# Nanobody mutations against a type-4 uracil-DNA glycosylase

The target was a type-4 uracil-DNA glycosylase, a repair enzyme that removes uracil from DNA. The nanobody's site comprised a helical stretch of aspartates and small hydrophobic residues, together with neighbouring strands and loops.

Target sequence: MERTDGIDVVECERCPALVDCRSRIVNGHGPVDADVALVGEAPGANEDREGRPFVGRSGDVLDEALGAAGIPRETVRIINCVRCRPPDNRDPHEEELANCRPYLDAEVDAVDPEALVTLGKVPAEHLLDRSVGVTDEAGEVYDARIAGAPRRVVVSVHPAATLYDPSQREALDRALERAADLAGESESGQSRLGEF

Starting nanobody: EVQLVESGGGLVQPGGSLRLSCAASGFTFEEHYMSWVRQAPGKGLEWIGRILRVGFPLYNPSLKSLVTISRDNSKNTLYLQMNSLRAEDTATYYCATSSRKGRRELVFDYWGQGTTVTVSS

This is the structural model for those sequences.
């Protein structure tokens, strides 16, 4: 039986392999009224242990990139496509993504951000419902209907990609700068932020 | 013109159940968050809960075991199911909505006129 507390999932057994692997369900973190939401793939080992998204090495990269973009981490909502760690940190299966999608949709709808940033290929393809070349498309903004409303999706590489290929850091920076720009446009109406 | 009209209130015995309805018009219902709020006689407003556009309800933690919020987008109608009613549930019940994504529980652009529920022996 599934059980929730607000948008947090407390009990869920929809994905047997993930239930068997996880130590806990890792819910989204950050303000429920954030203008920017970052969407990752799944919890890793550190996230599973600590119960928060993006707390390992990729989280450190994300923190630095958010800082460089002028976005305090405490102002963004950080969520994942699935809330349970897959075995061996494999990508979630399509069925697992589908099982968890109602929770993702509820969270996106509740937060209602001005911009969704997809961190990596899995969340980009899951939300845009097509193949995505995340390196080539980083920083691009796409309109998509997500969680009952039109949304602006900014494609990014996963922060972990920069650990293996430092040149990917520019792609991450571009995406976060674009998200900050979109959030600023909404807040000030017709005003635009400076060049990013 | 936005209109929200509650119905289904009335007298009910303790332990009873009641389903309230809120008929909405004048806006695109399925694109709005919808909320229930109540006000007991002589008391302030108490937020009951909100239902998201995707049909996912969020509740006041103190009431979550007592109420169920649902919506039917094909009928532009919001529902509040209340069970195991107690005397302290006596109140005027309002539906409300906002055209903005605001997260404040009691700040809404539009309110219904309310429907009165009285729980008494």
């Amino acid at each position: 039986m599934e059980r929730t507390d607000g948008i947090d999932v407390v009990e869920c057994e929809r994905c047997p392999a993930l239930v068997d692997c996880r130590s806990r369900i890792v819910n989204g973190h950050g303000p429920v009224d954030a203008d920017v939401a970052l969407v990752g793939e799944a919890p890793g080992a550190n996230e599973d242990r600590e119960g928060r998204p993006f707390v390992g090495r990729s989280g450190d990269v994300l923190d630095e990139a958010l800082g460089a973009a002028g976005i305090p981490r405490e102002t963004v909502r950080i969520i994942n496509c699935v809330r349970c760690r897959p075995p061996d940190n494999r990508d979630p299966h399509e069925e697992e993504l589908a099982n968890c999608r109602p929770y993702l949709d509820a969270e996106v709808d509740a937060v209602d951000p001005e911009a969704l940033v997809t961190l990596g290929k899995v969340p980009a393809e899951h939300l845009l419902d097509r193949s995505v070349g995340v390196t080539d498309e980083a920083g691009e903004v796409y309109d998509a209907r997500i969680a009952g409303a039109p949304r602006r999706v900014v494609v990014s590489v996963h922060p972990a990609a920069t650990l293996y290929d430092p040149s990917q850091r520019e792609a991450l920076d571009r995406a976060l700068e674009r998200a900050a720009d979109l959030a600023g446009e909404s807040e000030s109406g017709q005003s635009r932020l400076g060049e990013f | 013109e936005v209109q929200l009209v509650e119905s289904g209130g009335g007298l009910v015995q303790p332990g009873g159940s009641l389903r309230l309805s809120c008929a909405a018009s004048g806006f695109t219902f399925e694109e709005h968050y919808m909320s229930w709020v109540r006000q007991a006689p002589g008391k302030g407003l108490e937020w009951i809960g909100r239902i998201l556009r995707v049909g996912f309800p969020l509740y006041n933690p103190s009431l979550k075991s007592l109420v169920t919020i649902s919506r039917d987008n094909s009928k532009n109608t919001l529902y509040l199911q209340m069970n195991s009613l107690r005397a302290e549930d006596t109140a005027t019940y309002y539906c409300a909505t906002s055209s903005r994504k605001g997260r404040r529980e009691l700040v809404f652009d539009y309110w219904g006129q309310g429907t009165t529920v009285t729980v008494s022996s």

All structures and outcomes here were computed, and none was confirmed by experiment. Residues are numbered sequentially along each chain, without an antibody numbering scheme. Each candidate was made from the current lead and compared with it.

## 1. E31W

Glu31, in the nanobody's CDR1, only grazed target Arg145. With tryptophan there, the candidate was predicted to bind more tightly and became the current lead. Trp31 made the same marginal contact, so the contacts do not explain the gain.

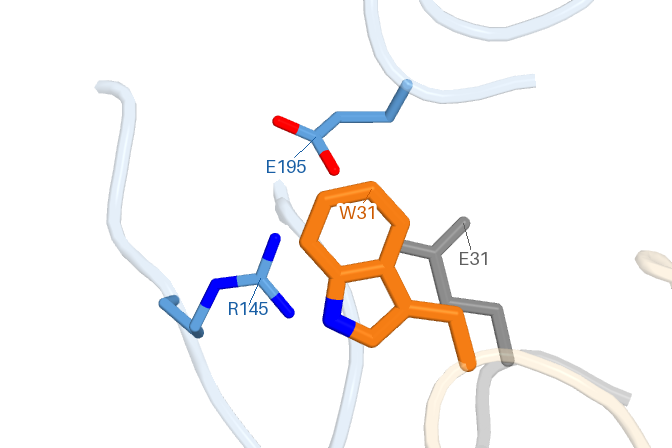
E31W near target Arg145 and Glu195, with the old side chain gray, the new one orange and target residues blue. Each close-up shows one of several predicted models, with close polar atoms joined by dashes; the discussion ignores those that don't recur across predictions.

## 2. V54T

Val54 in CDR2 rested against target Asp109 and Ala147, and its backbone hydrogen-bonded to Asp109. Threonine made a far poorer predicted binder, with no reliable placement on the target. The two side chains are similar in shape, so the likely cost was putting a hydroxyl where a methyl had been packed.

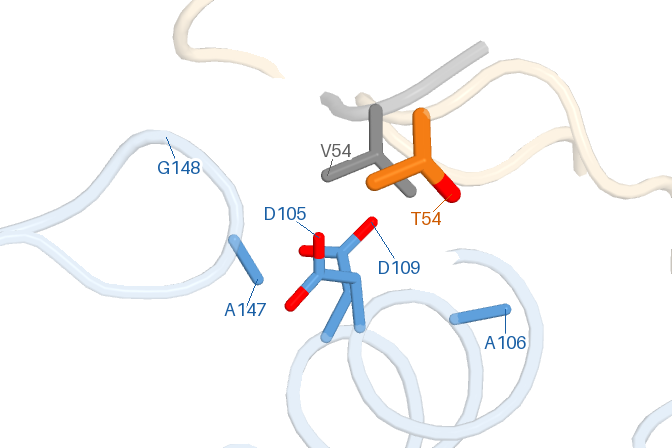
V54T with target Asp105, Asp109 and Ala147.

## 3. R53K

Arg53 in CDR2 formed salt bridges with target Asp109 and Asp112, despite the nearby positive charge of target Arg151. It also packed against Asp109 and gave it a backbone hydrogen bond. The lysine candidate was far inferior by the score, and its pose was uncertain. Lysine keeps the charge, but probably cannot span two carboxylates as arginine's broad guanidinium group can.

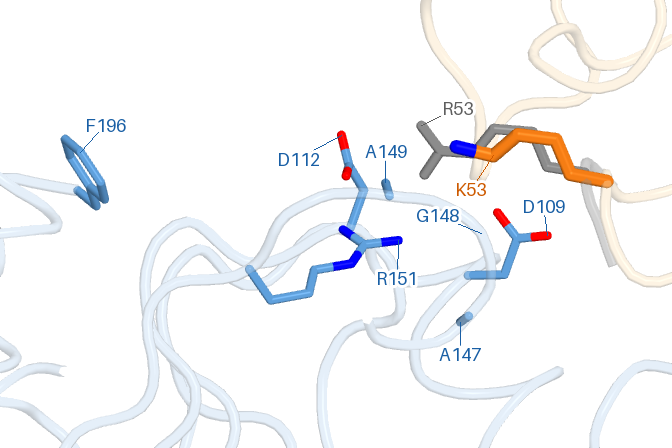
R53K among target Asp109, Asp112 and Arg151.

## 4. K101Y

In the current lead, Lys101 of CDR3 lay against target Val111 and Asp112 and hydrogen-bonded to the Val111 backbone. Tyrosine weakened predicted binding. Only the packing against Asp112 remained, perhaps because a rigid ring fitted poorly where a flexible chain had been.

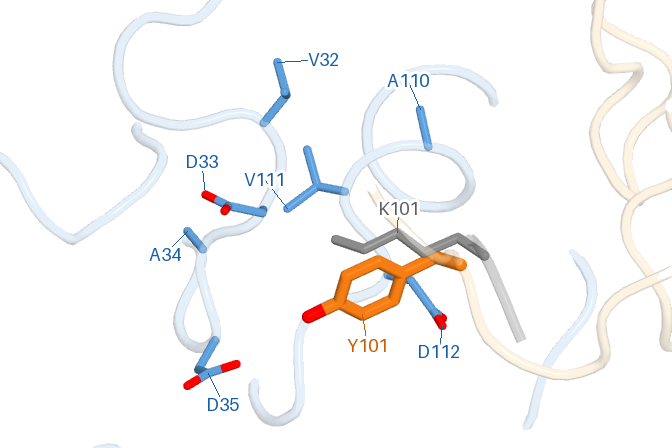
K101Y beside target Asp35, Val111 and Asp112.

## 5. W31S

Serine replaced the nanobody's Trp31, which just brushed target Arg145. This candidate was predicted to bind much more weakly and could not be placed with confidence. Serine was the smallest of the three residues at this position, so size may matter, though so faint a contact hardly accounts for the loss.

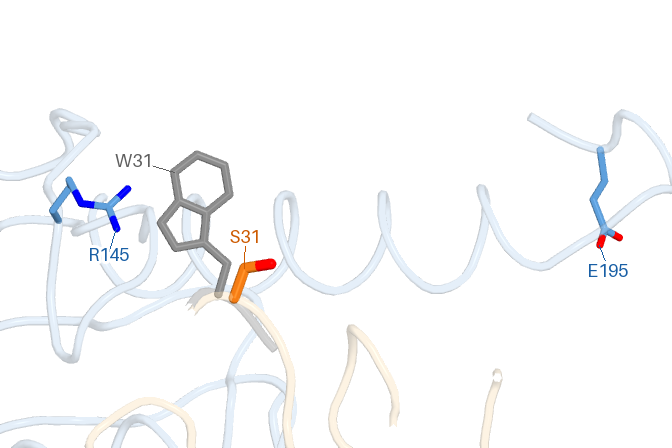
W31S near target Arg145 and Glu195.

## 6. L52I

Leu52 in CDR2 sat on the target helix, touching Ala106, Asp109 and Ala110. Its isomer isoleucine gave a much poorer predicted binder, without a dependable pose. Both are hydrophobic, which points to shape: branching next to the backbone may have spoiled the fit against the helix.

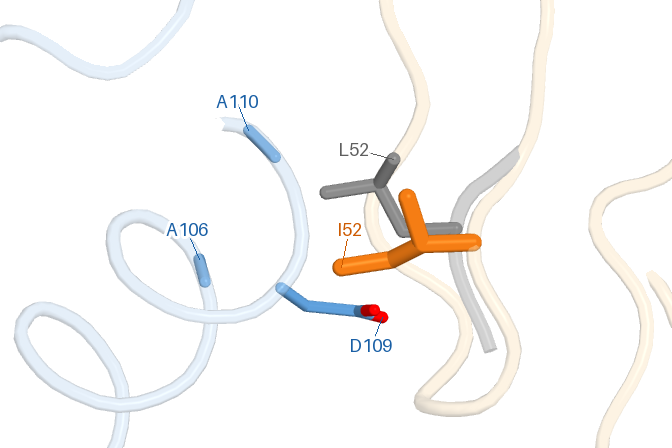
L52I laid onto the earlier design's pose, with target Ala106, Asp109 and Ala110.

## 7. Y33E

Tyr33 in CDR1 hydrogen-bonded to both the side chain and the backbone of target Asp109. The glutamate candidate was inferior by the score. Glu33 lost those bonds and brought a negative charge close to Asp109. The pose shifted, and nanobody Lys101 lost its contacts with target Val111 and Asp112. Repulsion between the carboxylates probably compounded the loss of the ring.

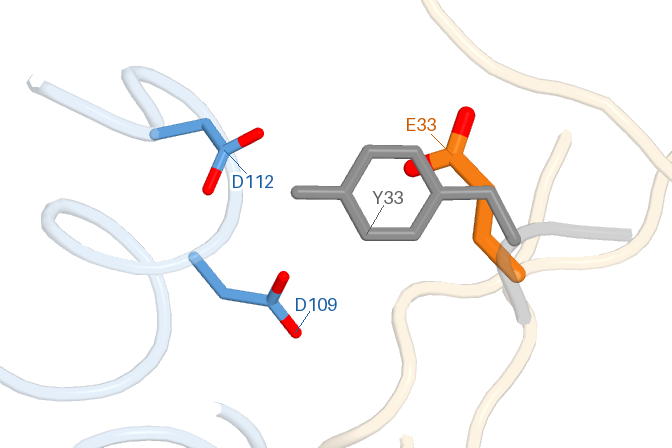
Y33E with target Asp109 and Asp112.

## 8. L58Q

Leu58 in CDR2 leaned on target Gly6. With glutamine, predicted binding was far weaker, and no trustworthy pose emerged. Glycine leaves its backbone open to close packing, and a nonpolar side chain likely covers that surface at less cost than an amide that must shed water.

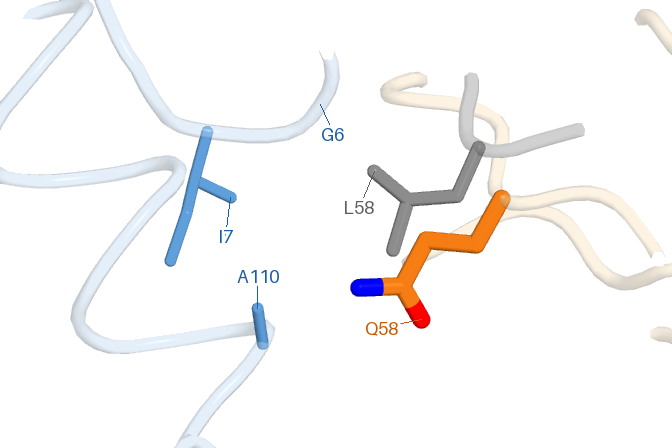
L58Q near target Gly6, Ile7 and Ala110.

## 9. V107D

Val107 in CDR3 had no persistent contact with the target. Aspartate made a better predicted binder, and V107D joined E31W in the current lead. Asp107 had no persistent contact either. An indirect effect on the CDR3 loop is possible, but the contacts give no explanation.

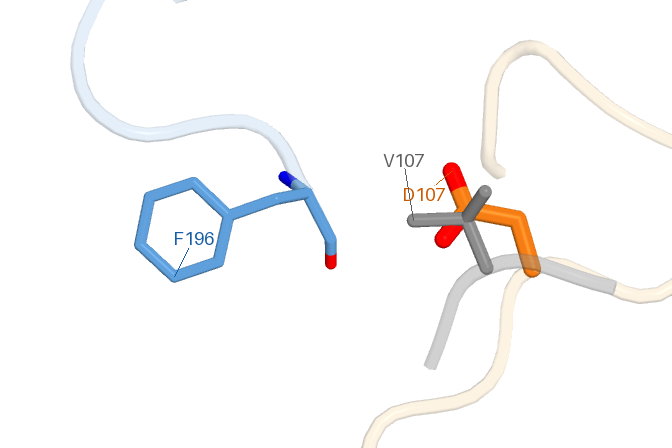
V107D with target Phe196.

## 10. R53H

Histidine replaced the nanobody's Arg53, which still bridged target Asp109 and Asp112. The candidate was predicted to bind far more weakly, and its position on the target was unresolved. Histidine is shorter and mostly neutral. Taken with the lysine result, this suggests that the aspartate pair needs arginine's geometry as well as its charge.

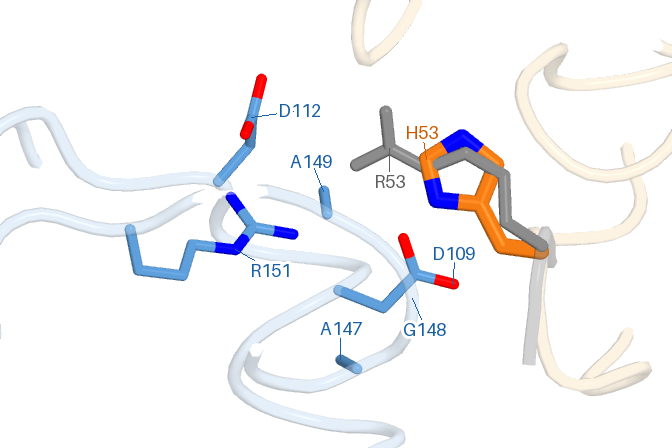
R53H among target Asp109, Asp112 and Arg151.

## 11. R103G

Arg103 in CDR3 made no consistent target contact in the current lead. Glycine there was inferior by the score. The nanobody shifted, losing the bond from its Tyr33 to the target Asp109 side chain and the salt bridge from its Lys64 to target Asp5. Its Tyr33 and Lys101 gained hydrogen bonds to the backbones of target Ala110 and Asp112, respectively, apparently without making up the difference. Arg103 may have helped set the pose indirectly.

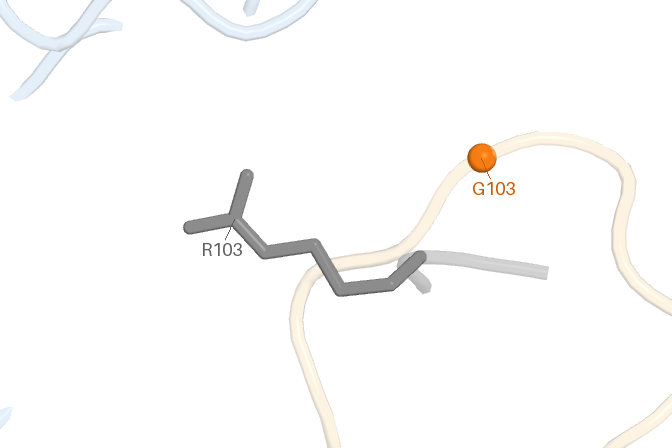
R103G with the old binder laid onto the new pose and no target residue close enough to draw.

## 12. R103T

The same nanobody arginine, without a steady partner on the target, was changed to threonine. The result was a poorer predicted binder. Again the pose moved, and the same links to target Asp109 and Asp5 disappeared. Since threonine did this too, losing arginine seems a likelier cause than glycine's flexibility.

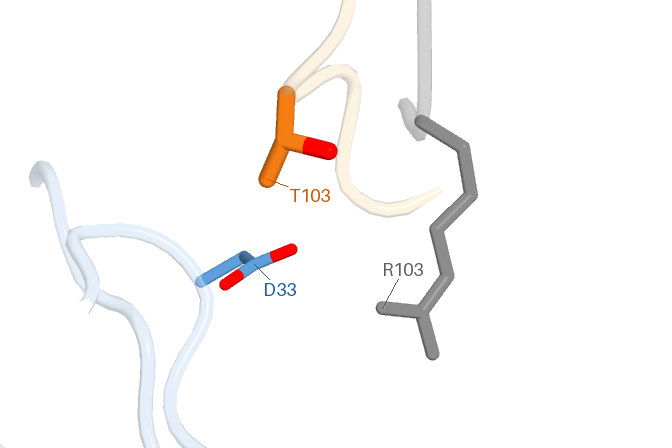
R103T near target Asp33, with the old binder laid onto the new pose.

## 13. K101Y

This mutation was now made alongside V107D, in a lead whose Lys101 touched target Asp33, Val111 and Asp112 and hydrogen-bonded to the Val111 backbone. Predicted binding was much weaker, and the complex had no reliable arrangement. The ring again seemed unsuited to this spot, although the contacts do not establish why the penalty grew.

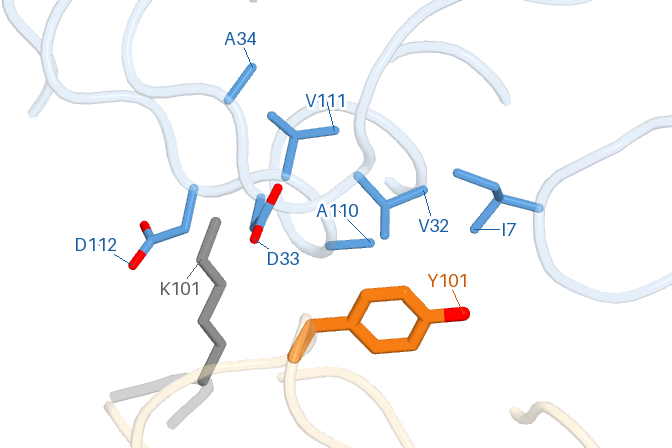
K101Y beside target Asp33, Val111 and Asp112.

## 14. R100K

Arg100 in CDR3 made only glancing contact with target Glu195. Lysine left predicted binding about the same, and the current lead stayed. Lys100 had no steady target contact, suggesting that the original one contributed little.

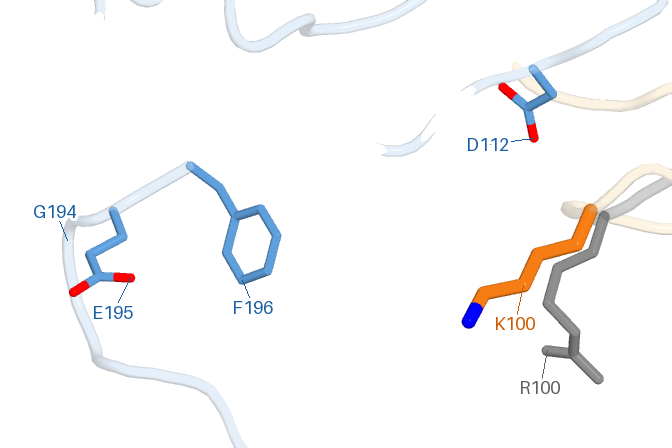
R100K near target Asp112, Glu195 and Phe196.

## 15. F56L

Phe56 in CDR2 covered target Thr4, Gly6 and Ala106. The leucine candidate was far inferior by the score. Leu56 touched target Ile7 instead, and target Ala106 lost nanobody Leu52 while gaining Val54. Nanobody Arg100 added a salt bridge, and Lys101 a backbone hydrogen bond, to target Asp112. These apparently could not replace a broad ring spanning the helix and the target's N-terminal segment.

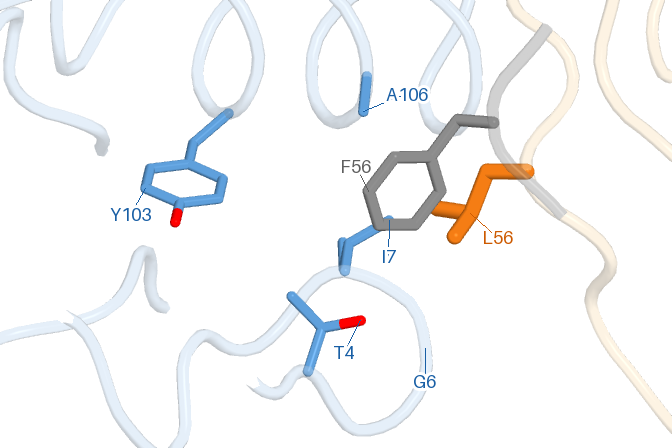
F56L with target Thr4, Gly6, Ile7 and Ala106.

## 16. K101S

Serine replaced the nanobody's Lys101, which contacted target Asp33, Val111 and Asp112. The candidate was about level by the score and was not carried forward. Ser101 hydrogen-bonded to the backbone of target Ala110 in place of Val111. Positive charge therefore seems dispensable here, and tyrosine's difficulty was more likely its bulk.

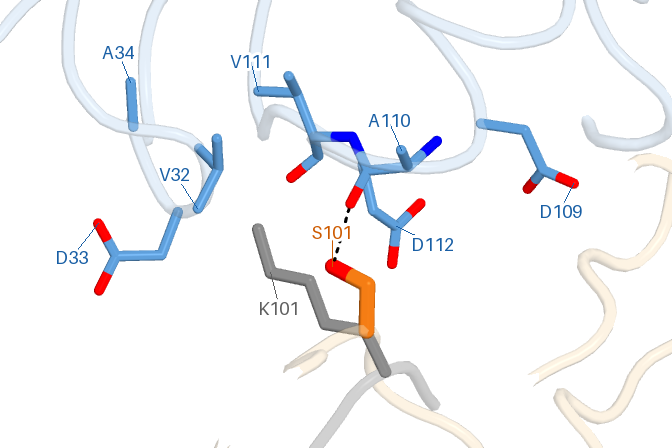
K101S beside target Ala110, Val111 and Asp112.

## 17. Y33W

Tryptophan replaced the nanobody's Tyr33, which packed against target Asp109 and hydrogen-bonded to its side chain and backbone. The candidate was predicted to bind more tightly and became the current lead. In a shifted pose, Trp33 lost the backbone bond, kept the side-chain bond and spread across target Asp109, Ala110 and Asp112. Nanobody Arg53 gained packing against target Gly148 and Ala149, and Lys101 bonded to the target Asp112 backbone, while Lys64 lost its salt bridge to target Asp5. The indole probably helped by covering more surface while still offering a hydrogen-bond donor.

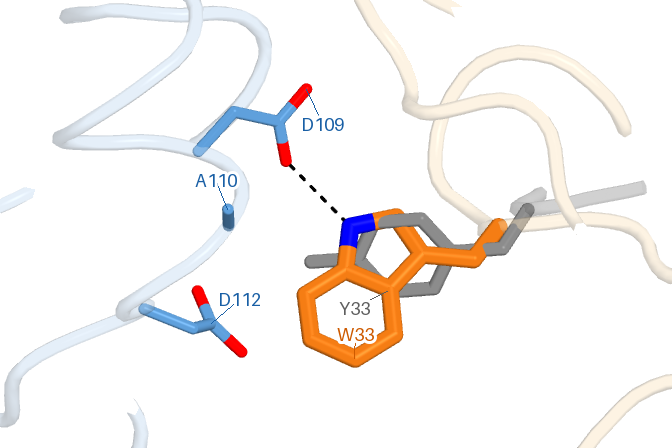
Y33W with target Asp109, Ala110 and Asp112.

## The resulting design and what the target wants

The best design was E31W/Y33W/V107D. It was a far better predicted binder than the start, with a moderately confident modelled interface.

Final sequence: EVQLVESGGGLVQPGGSLRLSCAASGFTFEWHWMSWVRQAPGKGLEWIGRILRVGFPLYNPSLKSLVTISRDNSKNTLYLQMNSLRAEDTATYYCATSSRKGRRELDFDYWGQGTTVTVSS

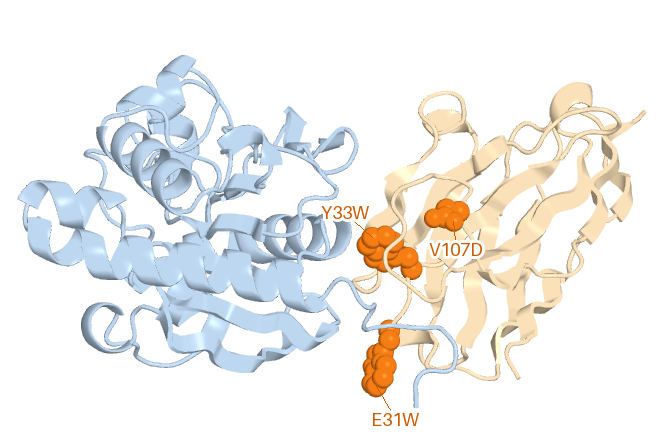
The final complex, with the target pale blue, the nanobody pale orange and the E31W/Y33W/V107D side chains as orange spheres.

The predictions favor an interface centred on target Asp109, which received hydrogen bonds from nanobody Trp33 and the backbones of Arg53 and Val54. Position 33 suited a large aromatic donor, and position 53 an arginine reaching both target Asp109 and Asp112. Around them, the predictions favor closely fitted nonpolar side chains in CDR2: Leu52 and Val54 on the target helix, Phe56 across target Thr4 and Ala106, and Leu58 over target Gly6.

At the nanobody's periphery, they favor Trp31, which ended up against target Glu195, and Arg103, which finally reached target Val32 and Asp33. Asp107 was also preferred, for no visible reason. Position 100 accepted arginine or lysine, and position 101 lysine or serine, each of the latter pair bonding to target backbone.

The predictions argue against an acid facing target Asp109, polar replacements at nanobody positions 54 and 58, tyrosine at 101, and small residues at 31 or 103. They also counsel caution with conservative mutations in CDR2, where even L52I and R53K carried large penalties.